Designing a nanobody against a LysR substrate-binding domain

A surface that mixes greasy side chains with polar groups poses a chemical problem: a binder must cover the former closely while making up for any hydrogen bonds to water that it takes from the latter. Here that surface belongs to a LysR substrate-binding domain-containing protein from Paraburkholderia elongata, possibly one domain of the full protein, and the binder is a nanobody. Every structure and every change in binding described here comes from computation, with nothing measured in an experiment.

Target sequence: MPSMTPMISTILLADPVITAIANLAYGDIDVALRITDSPRAEYSAHCIAVVDFAYCASPQYLAKVGTPQDPAQLTAHQCLVNSQLSADNSWHFTSLEKETWVDVRPAIRANSSLALLEATLQGQGVAYLPMYLASPHIRAGKLCRILSNFSPAPKYNLYAVYFPSRYQNPRVRALIDFLVASFQGGNPWTIGAREGVQ

Starting nanobody: QVQLQESGGGLVQAGGSLRLSCAASGSTDGINAMGWYRQAPGKEREFVAGISRGGGTLYADSVKGRFTISRDNDTVYLQMNSLKPEDTAVYYCAALTFRITGSITVEVYWGQGTQVTVSS

Numbering runs sequentially along each chain and follows no antibody scheme. Target residues are always marked as such; all others belong to the nanobody. Each round mutates the running best, initially the starting design, and is compared with it.

Problem: What does S103L, in CDR3, do to binding?

Solution: Predicted binding stays about level, and the mutation is dropped. S103 has no stable contact to lose, but the leucine variant cannot be placed confidently, so its contacts remain uncertain.

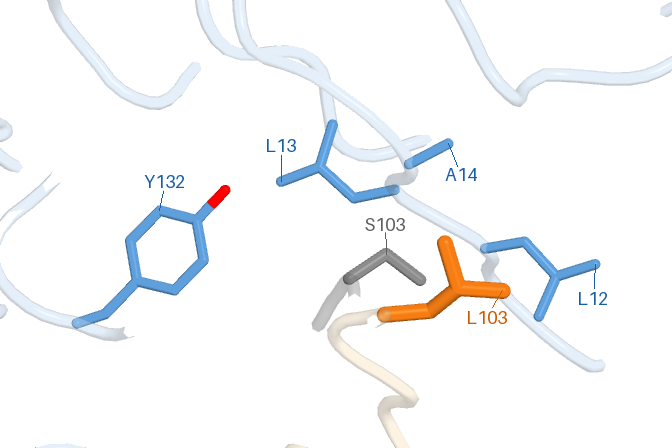
S103L near target L12, L13, A14 and Y132, with the old side chain gray, the new one orange and target residues blue. Throughout, dashed lines are the polar contacts of just the one model drawn; only those that persist from model to model count as bonds in the text.

Problem: How does S52H, in CDR2, fare?

Solution: It is predicted to diminish binding and is discarded. S52 rests against target S182 and hydrogen-bonds to the backbone of target Q184. The variant has no reliable pose, but a rigid imidazole ring may fit poorly so near the target's main chain.

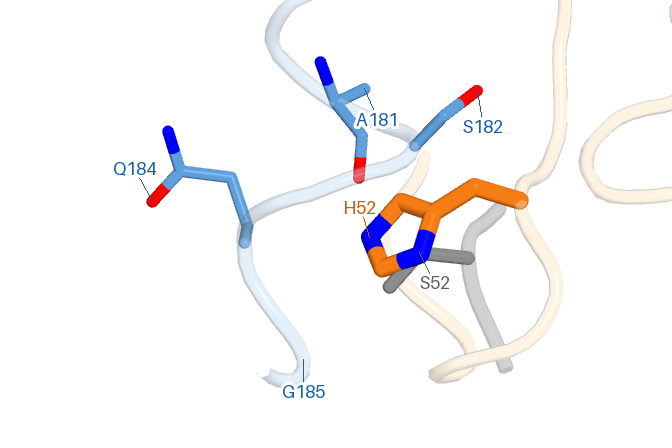
S52H beside target A181, S182, Q184 and G185.

Problem: What follows from G102D in CDR3?

Solution: G102D is predicted to boost binding and joins the running best. Glycine only grazes the target. Aspartate lies against target S112 and L114, hydrogen-bonding to S112 and to the backbone of target S113 and L114. A loop meets a helix here, and such exposed backbone NH groups plausibly suit a short carboxylate. G56 also gains a backbone hydrogen bond with target Q184.

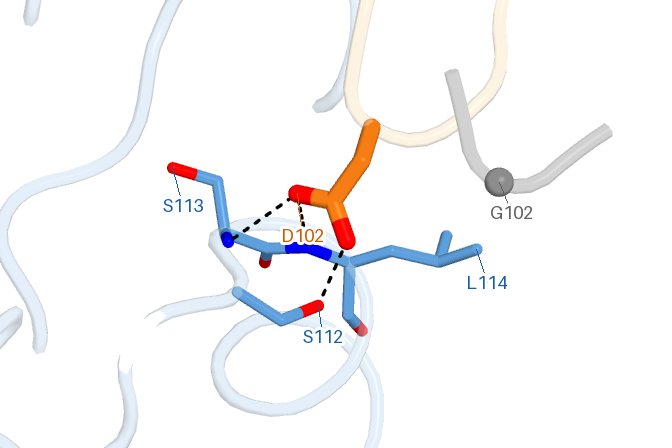
G102D with target S112, S113 and L114, the old binder laid onto the new pose.

Problem: What is the effect of A33K in CDR1?

Solution: A sharp fall in binding is predicted, so alanine stays. Its methyl group sits against target F178 and S182. No dependable pose emerges for lysine, whose length and charge probably suit this close, partly aromatic contact badly.

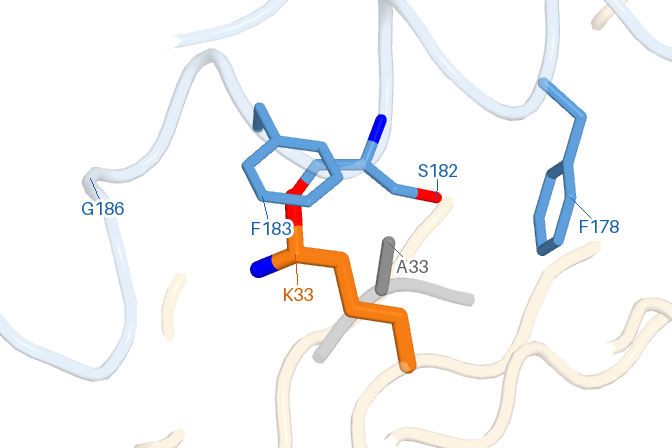
A33K among target F178, S182, F183 and G186.

Problem: Does V108I, in CDR3, change binding?

Solution: Predicted binding hardly moves, and valine remains. Valine skims target L175, whereas the larger isoleucine reaches target F178. Meanwhile N32 loses contact with target P188, which may offset any gain.

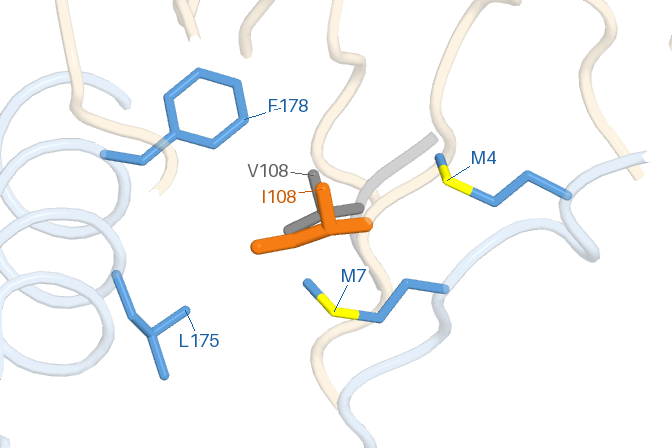
V108I with target M4, M7, L175 and F178.

Problem: How does the CDR3 pair A94I+A95S perform?

Solution: The pair is predicted to leave binding much the same and is not kept. Isoleucine meets target F178 as alanine does, while serine gives up A95's faint contact with that ring. The pose shifts, separating N32 from target P188 and F47 from target D177, and breaking S52's hydrogen bond to target Q184.

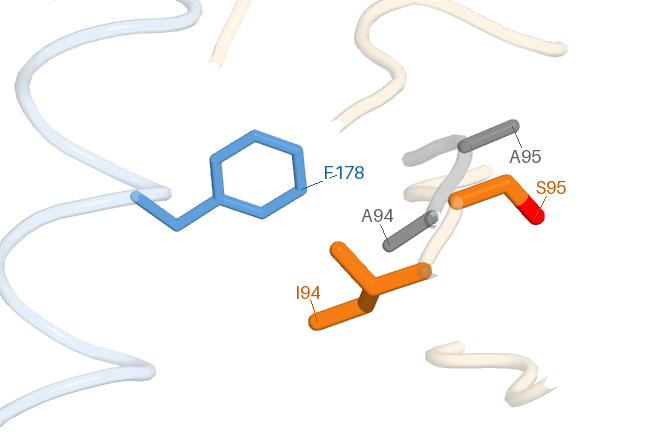
A94I+A95S beside target F178.

Problem: What happens with I100F in CDR3?

Solution: This mutation is predicted to boost binding and is carried forward. Isoleucine touches target Y132 and L133; phenylalanine nestles among target Y132, L158, F183 and W189. A broad ring seems to fill this aromatic pocket better. As the pose adjusts, F98 reaches target L179 and T101 reaches target L114, although I104 leaves target Y132 and W189, and N32 leaves target P188.

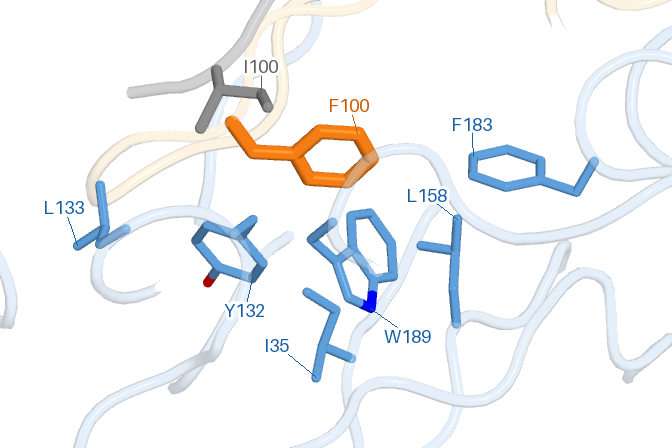
I100F among target I35, Y132, L133, L158, F183 and W189.

Problem: What comes of G56D+L96Y, in CDR2 and CDR3?

Solution: Together they are predicted to diminish binding greatly, and both are discarded. G56 makes a backbone hydrogen bond with target Q184, and L96 lies against target F178 and L179. Aspartate might disturb the CDR2 turn, or tyrosine might crowd the target helix. The variant has no trustworthy pose, and neither mutation can be singled out.

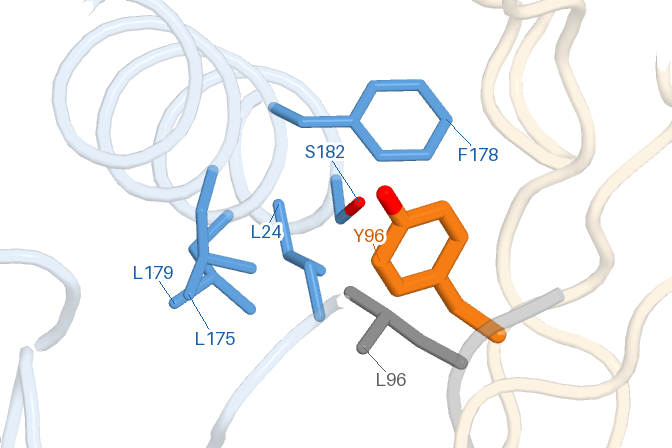
L96Y with target L24, L175, F178, L179 and S182.

Problem: How does D102G+Y109L, both in CDR3, compare?

Solution: Predicted binding declines, so the running best stands. Glycine forfeits the hydrogen bonds to target S112, S113 and L114. F100 also slips off target L158 and F183, though it gains target P188. Position 109 only brushes the target with either side chain, so losing aspartate is the likelier cause, consistent with the earlier G102D result.

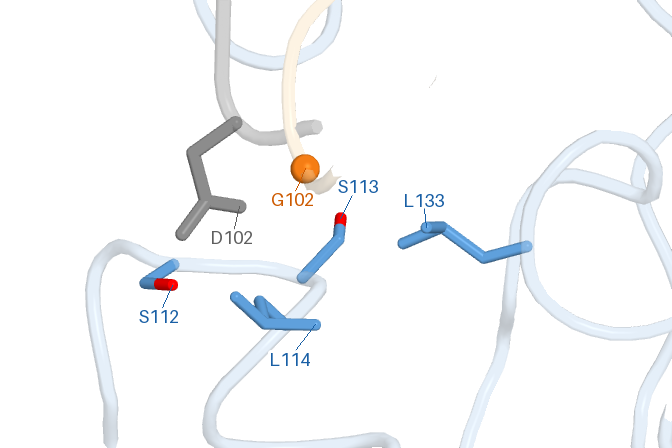
D102G with target S112, S113, L114 and L133.

Problem: What does V108T do in CDR3?

Solution: It is predicted to make little difference and is set aside. Valine now just grazes target I8, and the similarly shaped but polar threonine makes no lasting contact. There appears to be little here to lose.

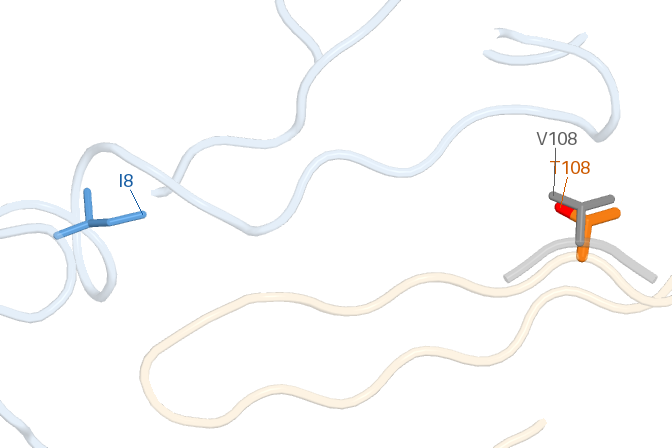
V108T near target I8.

Problem: What results from D102F+I104S in CDR3?

Solution: Modelled binding drops steeply, and neither mutation survives. Phenylalanine cannot reproduce D102's hydrogen bonds, and serine is too small and polar to replace I104 against target I18, L33 and I35. Either loss could matter, and the variant's pose is too uncertain to say more.

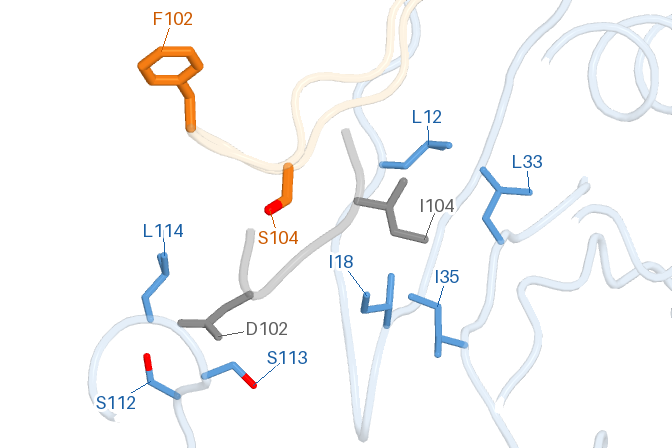
D102F+I104S with target L12, I18, L33, I35, S112, S113 and L114, the two designs superimposed.

Problem: How does L58R+F98I, in CDR2 and CDR3, affect binding?

Solution: The combination is predicted to boost binding and becomes the running best. Arginine preserves leucine's contacts with target D177, V180 and A181 and adds a salt bridge to that aspartate. I98 holds on to target F183 but lets go of target L179, which V106 picks up. N32 loses a hydrogen bond to the backbone of target S182. The salt bridge is a tempting explanation, but the two mutations are not tested separately.

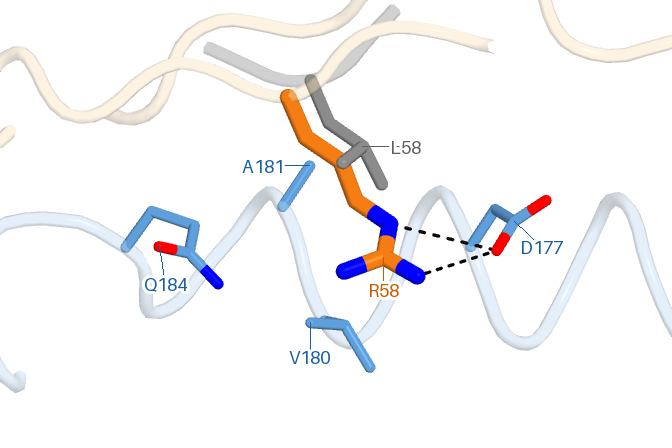
L58R with target D177, V180, A181 and Q184.

Problem: What about R58Y in CDR2?

Solution: Binding is predicted to hold roughly steady, and arginine is retained. Tyrosine trades the salt bridge for a hydrogen bond to target D177, covers the same residues and extends to target Q184, while A33 loses target F178. Positive charge thus seems dispensable if the side chain can both cover the helix and donate a hydrogen bond.

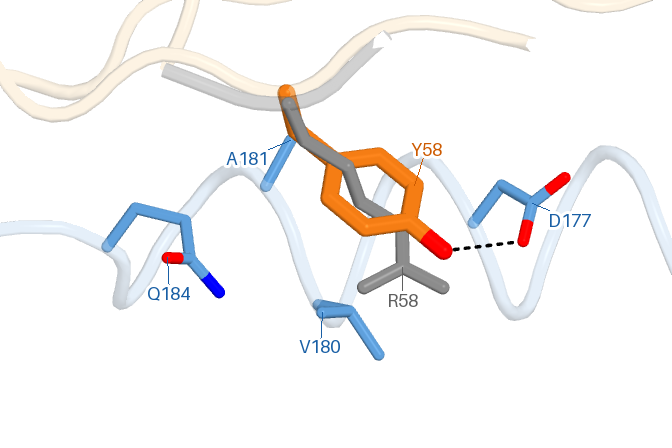
R58Y with target D177, V180, A181 and Q184.

Problem: What is the outcome of S52N+L96I+T97I+V108I, spanning CDR2 and CDR3?

Solution: The set is predicted to boost binding, and all of it is carried forward. N52 keeps serine's contacts and adds a hydrogen bond to the backbone of target A181. I96 retains target F178 but not L179, I108 settles against target F178, and position 97 still has no stable contact. A33 loses target F178 and V106 loses target L179. The new hydrogen bond may help, but the credit belongs to the group; V108I alone was neutral in an earlier design.

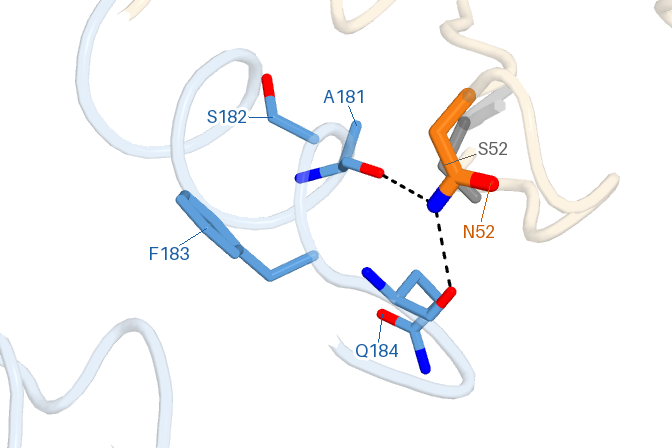
S52N with target A181, S182, F183 and Q184.

Problem: Does the CDR3 pair T101G+E107Q alter binding?

Solution: No real change is predicted, and the pair is left behind. Glycine reduces T101's contact with target L114 to a light touch, and position 107 has no steady partner either way. Neither original side chain appears essential.

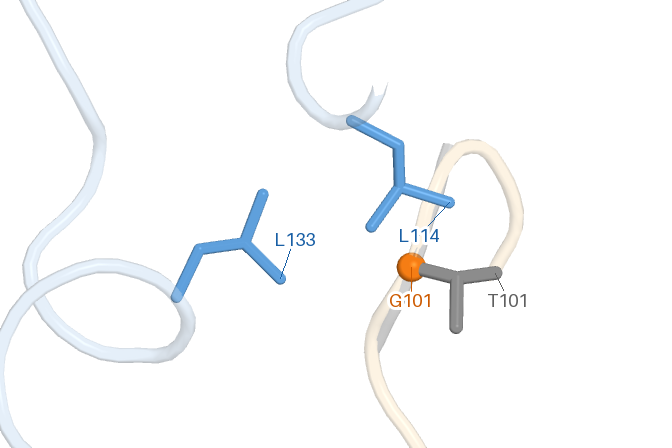
T101G with target L114 and L133.

Problem: How does N52I fare in CDR2?

Solution: It is predicted to diminish binding severely, so asparagine stays. Isoleucine is similar in size, but its side chain cannot hydrogen-bond to the backbone of target A181 and Q184, and no convincing pose is found. Taken with S52H, this suggests that the position needs both compactness and polarity.

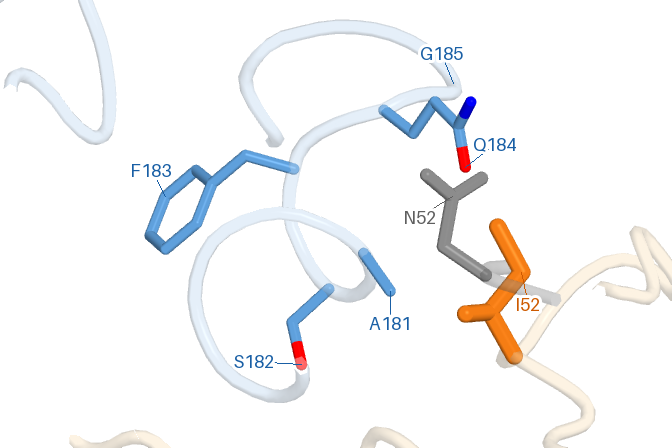
N52I with target A181, S182, F183, Q184 and G185.

Problem: What follows from G56N+T57P+D102N+V106A, across CDR2 and CDR3?

Solution: A large loss of binding is predicted, and the set is discarded. N102 still touches target L114 but makes none of aspartate's hydrogen bonds. N56 hydrogen-bonds to the backbone of target Q184, P57 has no steady contact, and A106, like valine, only skims the target. The pose shifts, pulling F47 off target F178, R58 off target V180 and F100 off target I35, despite new contacts for I96 and I104. Losing the carboxylate is a plausible cause, though the other mutations may contribute.

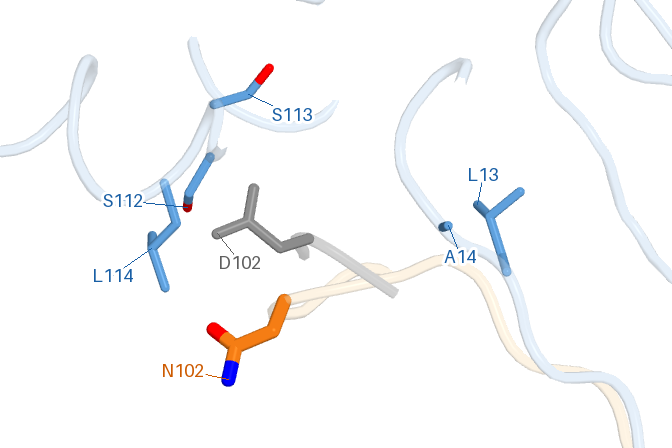
D102N with target L13, A14, S112, S113 and L114.

Problem: What does I96E do in CDR3?

Solution: The model predicts diminished binding, and isoleucine is kept. Glutamate still meets target F178, adds target L179, and hydrogen-bonds to the L179 backbone and to target S182. S103, T105 and V106 gain contacts too. These additions do not explain the decline; the cost of burying a charge beside greasy side chains may outweigh them.

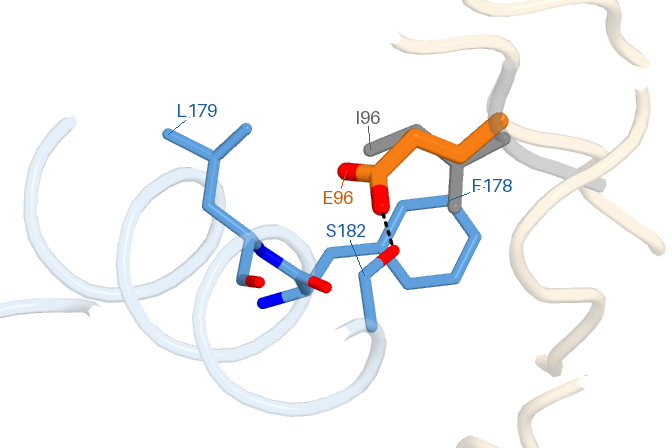
I96E with target F178, L179 and S182.

The best design overall carries S52N+L58R+L96I+T97I+F98I+I100F+G102D+V108I. It is predicted to bind far better than the starting nanobody, and its interface is modelled with confidence.

Final nanobody: QVQLQESGGGLVQAGGSLRLSCAASGSTDGINAMGWYRQAPGKEREFVAGINRGGGTRYADSVKGRFTISRDNDTVYLQMNSLKPEDTAVYYCAAIIIRFTDSITVEIYWGQGTQVTVSS

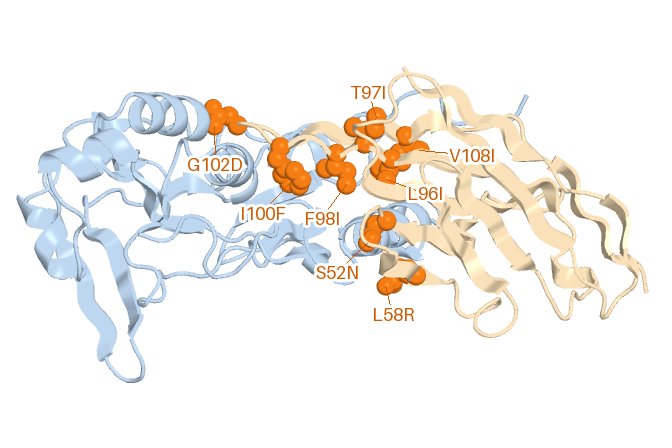
The final complex, with the target pale blue, the nanobody pale orange and side chains that differ from the start as orange spheres.

For this target, the predictions favor hydrophobic packing flanked by well-placed polar groups. The clearest preferences, each supported by a single mutation, are phenylalanine at 100, in the pocket of target I35, Y132, L158, F183 and W189, and aspartate at 102, hydrogen-bonding to target S112, S113 and L114. Framework Y37 and F47 join A94, I96 and I108 around target F178, while I98 covers target F183 and I104 covers target L33 and I35. Position 52 appears to want a compact hydrogen-bond donor such as asparagine, and position 58 takes arginine or tyrosine opposite target D177.

The predictions argue against lysine in place of the small alanine at 33, histidine or isoleucine at 52, and glutamate at 96. Every variant that replaces D102 also has weaker predicted binding, although each carries other mutations. Positions 101, 107 and 108 look more tolerant. Extra contacts alone are a poor guide: the predictions favor side chains whose size and polarity match the patch of target they cover.